Mutational analysis of a nanobody designed against a HigA family antidote protein

The target is the addiction module antidote protein, HigA family, from Sutterellaceae.

Target sequence: MKVKPIPEKTALPPGSMIGEMLAMQQISLSRFASALEMTETDAESLLAGSLPLTDAIAKKLETLLDLPAHFWLGLEASYRSDLKK

Starting nanobody, numbered sequentially along its chain: QVQLQESGGGLVQPGGSLRLSCAASGSIFSIYAMGWYRQAPGKQREQVATILSGGKKIYADSVKGRFTISRDNAKNTVYLQMNSLKPEDTAVYYCNAYSSDPSGGIFASWGQGTQVTVSS

Structure prediction before any mutation:
Amino acid sequence: MKVKPIPEKTALPPGSMIGEMLAMQQISLSRFASALEMTETDAESLLAGSLPLTDAIAKKLETLLDLPAHFWLGLEASYRSDLKK
Amino acid sequence: QVQLQESGGGLVQPGGSLRLSCAASGSIFSIYAMGWYRQAPGKQREQVATILSGGKKIYADSVKGRFTISRDNAKNTVYLQMNSLKPEDTAVYYCNAYSSDPSGGIFASWGQGTQVTVSS
């Protein structure tokens, strides 16, 4: 996952942010899927934006990645709102 | 809206040190992460150091042991102490932040960058 420069303020897809954090913290797909109690296929769907980021997933992301659940839910809400435009 | 201003870059000899600063200003509701990325000519931008709102610090392997990120929460400012600098550290260093705005949205913000050049 690549971080693109400019514009100075960008709404992020939740999957891109999750991928960034996994890379930074050196967490494998298999460990990520296990921590979220899902298959690797479902974990890949979450990263791609095909699987909704639920409250349950956000709480598990908080434990795994040390960013609060409401951060993840805020990303999901903002991103899904932008897609409906 | 969050604005980020980097400072502290410059020219330094191999083995030298620099301290970068990044101050966040503007409409600050919550900052969830701040950190530094760098980009050298012809290379992709890479993560260097990140500090999460809970205090966890994450470093790229290439700088671990040489660079230290720190934060002054009262000033919404992060610092990058860069020691034992090598020519390979030459790059534009960009500050970034992940933050909320009053609407509850989550956004990435980026500074304009500060040049670090390590050369004799």

Binding has not been measured, and all structures and outcomes described here are computational predictions.

The first step is I106→E, in CDR3 of the nanobody, where the isoleucine rests on target residues F71, G74 and L75. The mutation seems to hurt predicted binding severely, and the starting design remains the parent. The variant cannot be placed reliably on the target, plausibly because a carboxylate is costly to bury against this nonpolar patch.

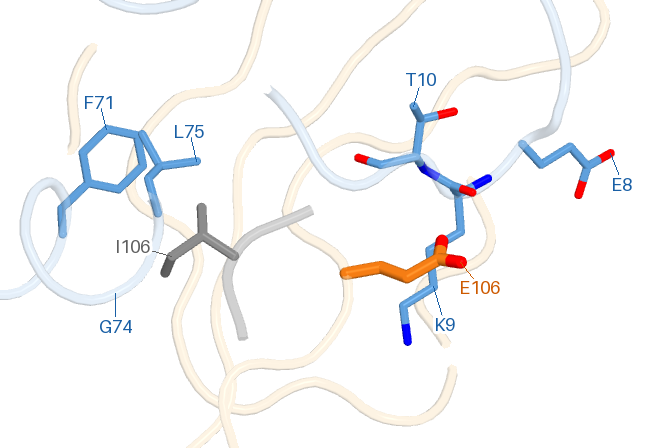
I106→E is overlaid on the parent's pose near target F71, G74 and L75, with the old side chain gray, the new one orange and target residues blue. Here and below, any dashes link polar atoms that lie close in one sampled model; the discussion ignores those that don't recur across predictions.

In G54→N/S99→A, the CDR2 glycine only grazes target D66, and the CDR3 serine has no persistent contact. The pair probably impairs binding in the model and is dropped. N54 merely brushes D66, and A99 stays unengaged. Elsewhere, binder K56 gains a salt bridge to target D66 and binder F107 reaches target S78, while binder T50 leaves target M24. These shifts do not clearly explain the decline.

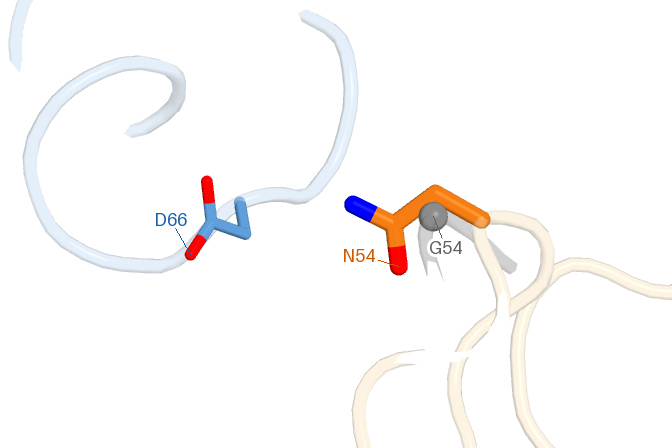
G54→N is shown beside target D66.

The next step is Y32→W/S109→G. Y32, in CDR1, lies against target P68, H70 and F71 and hydrogen bonds to H70, while S109, in CDR3, skims target E8. The variant is predicted to underperform the parent. Tryptophan keeps the packing but loses the hydrogen bond, and G109 makes no lasting contact. The missing bond is a likely cause, although added flexibility at 109 could contribute.

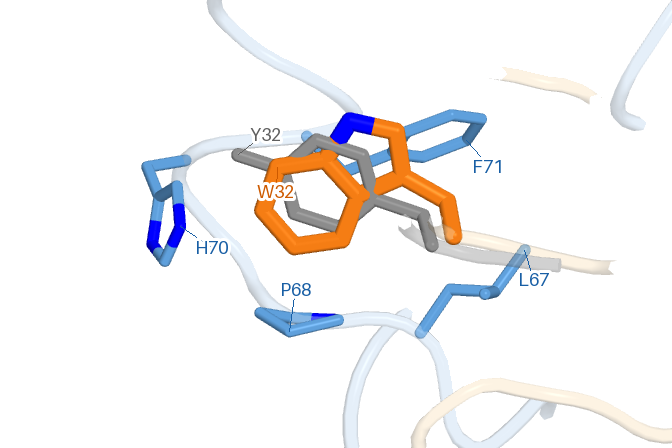
Y32→W is shown with target P68, H70 and F71.

I58→L/I106→V changes a CDR2 isoleucine lying on target M24 and Q25, and the CDR3 isoleucine on target F71, G74 and L75. It seems to help predicted binding, and the variant becomes the parent. L58 additionally reaches target M21. V106 keeps the packing, and its backbone now hydrogen bonds to target S78 and the backbone of target G74, suggesting that a shorter side chain lets the loop settle against the helix. The shifts at binder K56, F107 and T50 recur, but they also accompanied the second step's decline and are unlikely to be the whole explanation.

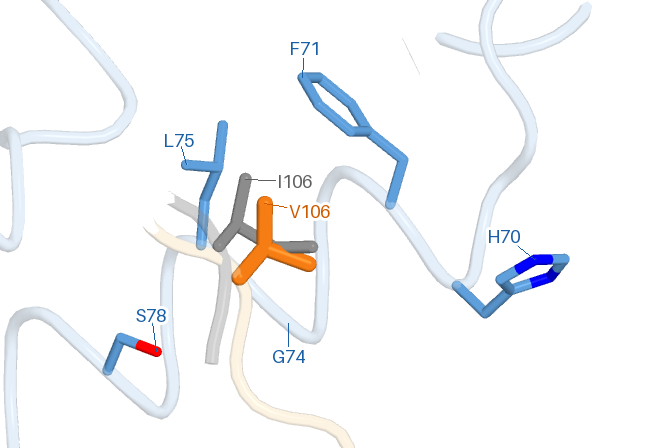
I106→V is shown with target F71, G74, L75 and S78.

L52→W/K56→S alters two CDR2 residues. L52 sits against target M21, D66 and L67, while K56 has a hydrogen bond to target Q25 and the salt bridge to D66. The modelled pair probably impairs binding greatly, and the parent stands. No dependable complex emerges. Tryptophan may be too large for the leucine's site, and serine too short to reach the lysine's partners.

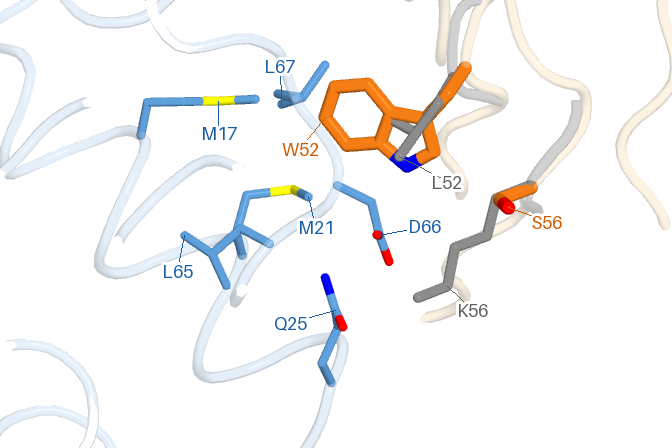
L52→W/K56→S is overlaid on the parent's pose near target M21, Q25, D66 and L67.

Y32→V/L58→Y replaces the tyrosine on target P68, H70 and F71 and the leucine on target M21, M24 and Q25. The variant is predicted to fall far below the parent. Its placement is uncertain, so new contacts cannot be assigned. Loss of the ring and hydrogen bond at 32, crowding at 58, or both could be responsible.

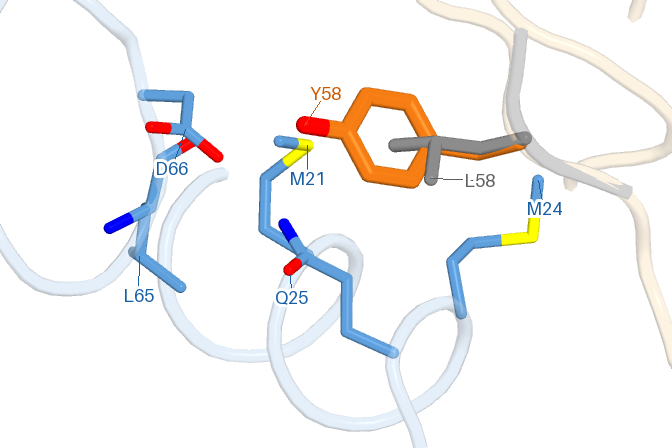
L58→Y is overlaid on the parent's pose near target M21, M24 and Q25.

In F29→P/A108→G, the CDR1 phenylalanine has no regular partner, whereas the CDR3 alanine touches target L12 and shares a backbone hydrogen bond with target T10. The pair seems not to matter for predicted binding and is not carried forward. G108 gives up L12 but keeps the backbone bond, which suggests that the alanine's methyl group contributes little.

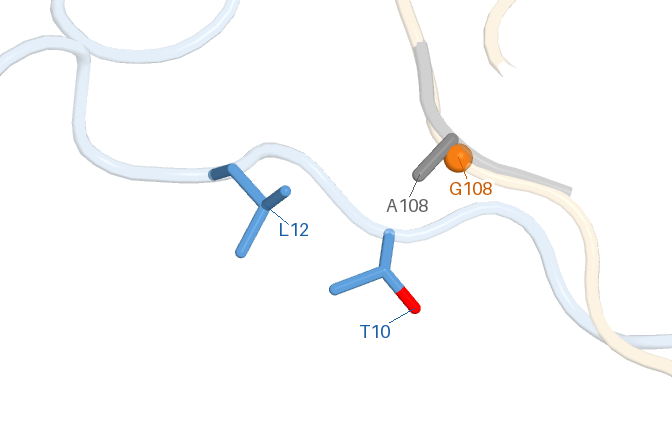
A108→G is shown with target T10 and L12.

L52→F/K56→L returns to the leucine on target M21, D66 and L67 and the lysine bonded to target Q25 and D66. By the prediction, it probably impairs binding severely, and it is discarded. The model finds no convincing arrangement for the complex. As with L52→W/K56→S, aromatic bulk arrives just as the lysine's amino group is removed, so the two possible costs cannot be separated.

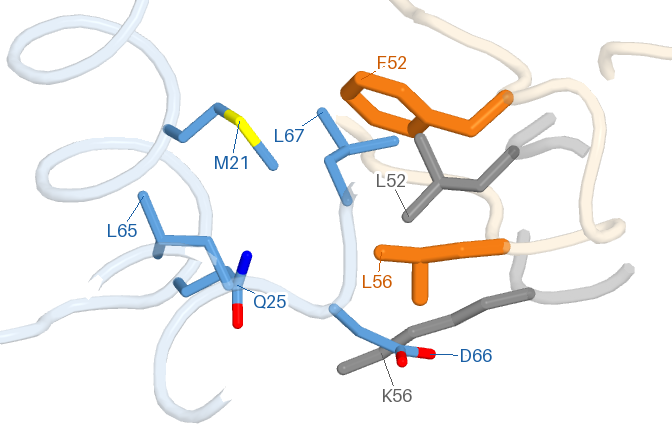
L52→F/K56→L is shown with target M21, Q25, D66 and L67.

S30→E/G54→S changes a residue in each of CDR1 and CDR2, neither in steady contact with the target. The variant is predicted to outperform the parent and replaces it. S54 hydrogen bonds to target D66 and E30 lightly touches target H70, while binder K56 loses its salt bridge and binder L58 leaves target M21. A small hydroxyl suits an aspartate and may account for the gain, though E30 could share in it.

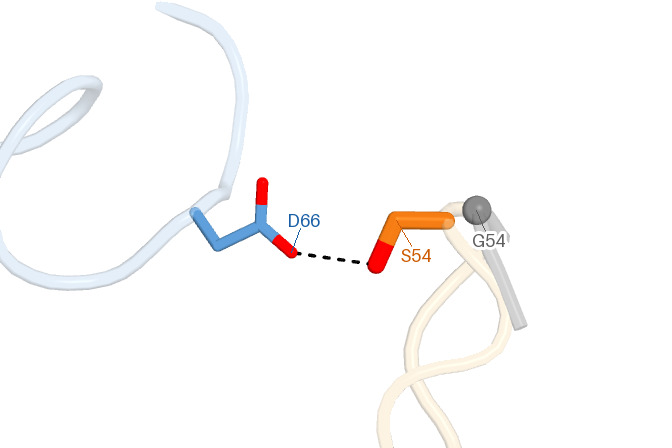
G54→S is shown beside target D66.

In K56→Y/G105→H, the lysine hydrogen bonds to target Q25, and the CDR3 glycine grazes target G74 and S78. The pair seems to hurt computed binding and is not kept. H105 rests on target A77, but Y56 only brushes target Q25 and D66. The lost hydrogen bond may outweigh whatever the histidine adds.

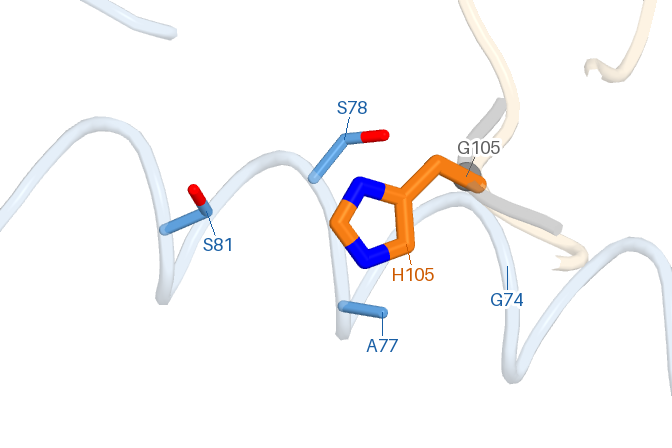
G105→H is shown with target G74, A77, S78 and S81.

V106→L replaces the valine that covers target F71, G74 and L75 and bonds through its backbone to target G74 and S78. This single mutation probably causes a large loss of modelled binding, so valine stays. Leucine preserves the packing and the S78 bond, but the G74 bond disappears and binder F107 comes off S78. Hydrophobicity thus appears insufficient, and the longer side chain may hold the backbone away from the helix.

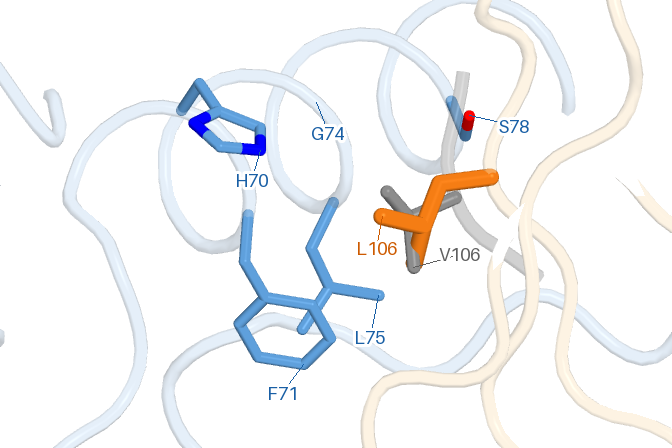
V106→L is shown with target F71, G74, L75 and S78.

Y98→F/V106→I changes the same valine together with a CDR3 tyrosine lying on target M17 and F71. The variant is expected to underperform the parent. F98 keeps both contacts and adds target L12, while I106, like leucine, lacks the bond to target G74. This fits a preference for valine, although removal of the tyrosine hydroxyl may also count.

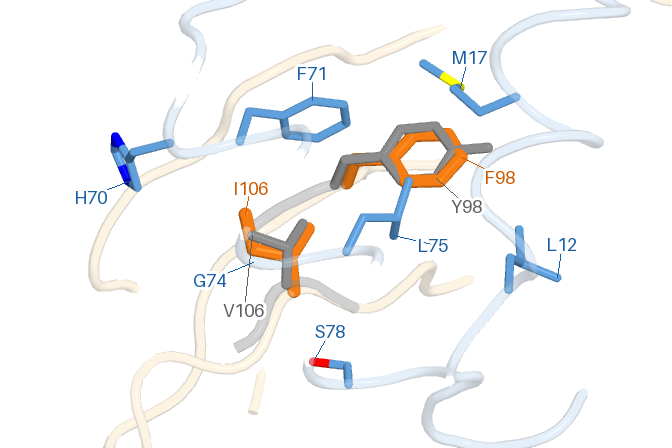
Y98→F/V106→I is shown with target L12, M17, F71, G74 and S78.

L52→T/Y98→H affects the leucine on target M21, D66 and L67 and the tyrosine on target M17 and F71. It seems to hurt predicted binding, leaving the parent in place. T52 retains only L67, while H98 still meets both of its partners. Each replacement is smaller and more polar, and presumably covers the largely nonpolar surface less well.

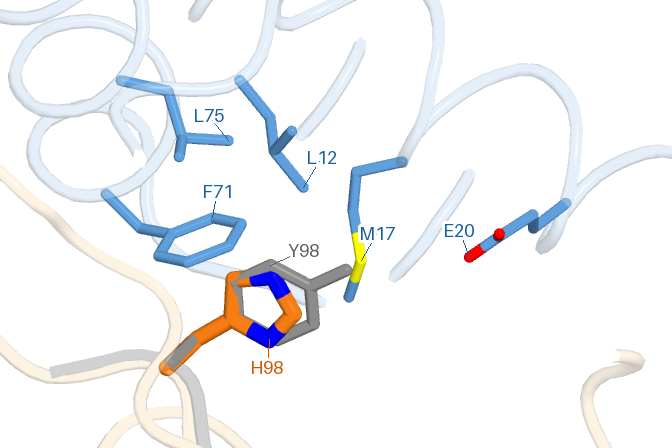
Y98→H is shown with target L12, M17 and F71.

In Y59→R/Y98→D, the CDR2 tyrosine just reaches target M24, and Y98 again starts on target M17 and F71. The pair probably impairs binding as modelled and is set aside. R59 remains marginal and D98 only skims target L12, M17 and F71, although binder L58 regains target M21. A short, charged side chain is likely a poor substitute for a ring on this hydrophobic patch.

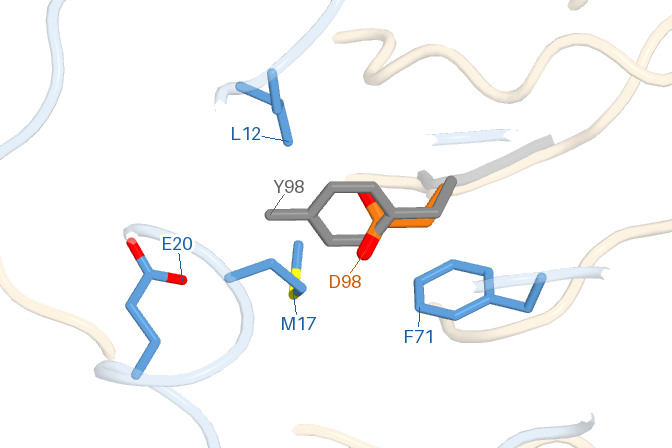
Y98→D is shown with target L12, M17, E20 and F71.

G105→R acts alone on the glycine that lightly touches target G74 and S78. The variant is predicted to outperform the parent and takes its place. R105 lies against target A77, with no salt bridge apparent. The benefit may come from its long aliphatic stem covering the helix surface, or from a loop that is less flexible without glycine.

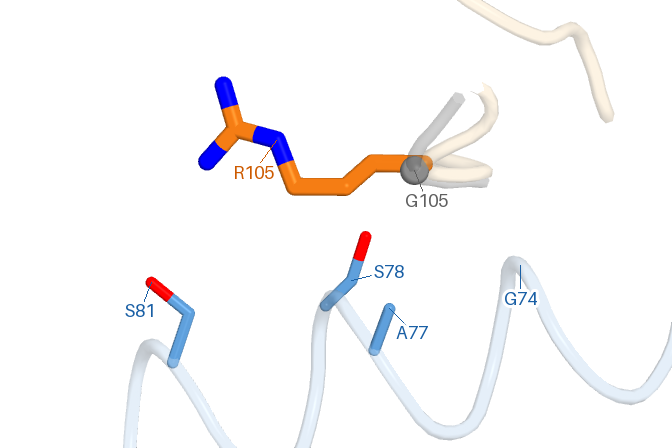
G105→R is shown with target G74, A77, S78 and S81.

R105→N then exchanges the arginine resting on target A77. The mutation seems to hurt predicted binding, and arginine is retained. N105 makes only glancing contact with target G74, A77 and S78, while framework Y94 of the binder gains target I6. Asparagine is probably too short to reproduce the arginine's packing.

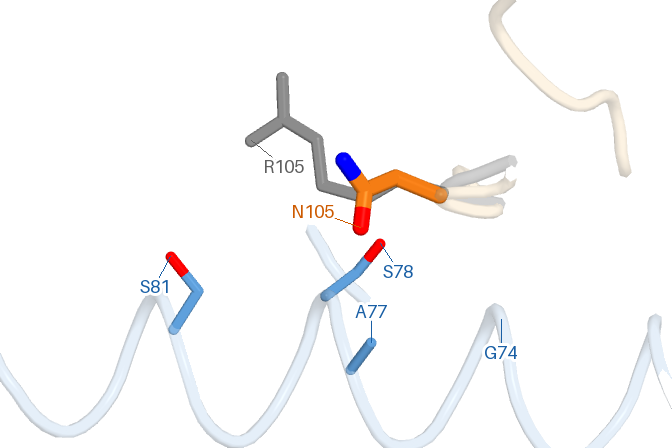
R105→N is shown with target G74, A77, S78 and S81.

S54→F replaces the serine hydrogen bonded to target D66. It probably impairs computed binding by a wide margin, and serine stays. F54 lies against target D66 and P68, but the hydrogen bond is gone. The ring may shield the carboxylate from water without offering it a polar partner.

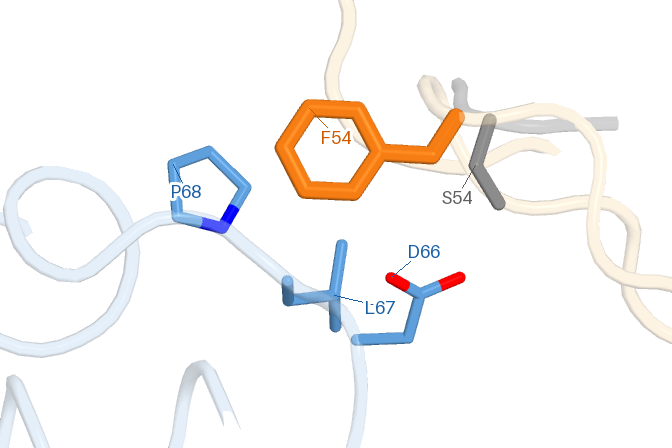
S54→F is shown with target D66, L67 and P68.

K56→Y/R105→Q changes the lysine bonded to target Q25 and the arginine on target A77. The variant is predicted to underperform the parent by far. Y56 again only brushes target Q25 and D66, while Q105 rests on target A77 and S78. Binder L58 and F107 gain target M21 and K9 respectively, and binder Y94 loses target V3. Giving up the lysine's hydrogen bond and the arginine together plausibly compounds the cost.

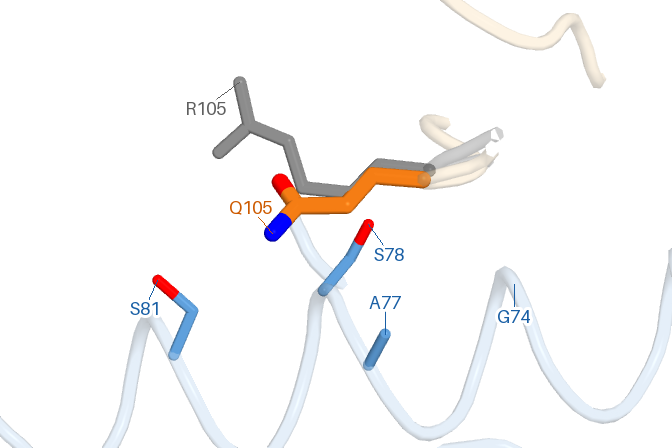
R105→Q is shown with target G74, A77, S78 and S81.

The best design overall carries S30→E/G54→S/I58→L/G105→R/I106→V. It is predicted to bind far better than the starting nanobody, with moderate confidence in the modelled interface.

Its sequence is: QVQLQESGGGLVQPGGSLRLSCAASGSIFEIYAMGWYRQAPGKQREQVATILSSGKKLYADSVKGRFTISRDNAKNTVYLQMNSLKPEDTAVYYCNAYSSDPSGRVFASWGQGTQVTVSS

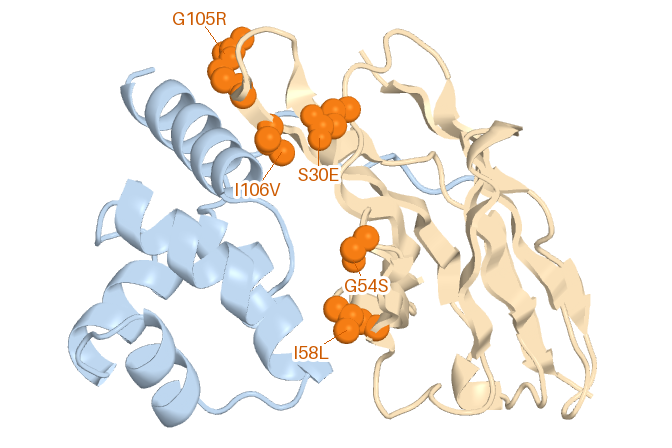
The whole complex is shown with the target pale blue, the binder pale orange and the side chains that differ from the start as orange spheres.

The predictions favor a binder that covers this target's nonpolar surface with closely fitted side chains. In CDR3 they favor valine at 106, on target F71, G74 and L75 with its backbone bonded to the helix, tyrosine at 98 on target M17 and F71, and arginine at 105 on target A77. In the other loops, the preferred design has Y32 packed and hydrogen bonded at target H70, leucines at 52 and 58 on target M21 and M24 respectively, and hydrogen bonds from a small S54 to target D66 and a long K56 to target Q25. Framework residues, left unvaried, complete the site: Y37 and D61 bond to target E20 and Q26, and others cover target V3, I6 and M24.

Single mutations argue against glutamate or leucine at binder position 106, phenylalanine at 54, and the short glycine or asparagine at 105. Paired mutations argue, less directly, against aromatic bulk at 52 or 58, smaller polar residues at 52 or 98, and replacing Y32 or K56. Added contacts alone are a poor guide, since several variants gain packing, lose a hydrogen bond and are predicted to bind less well.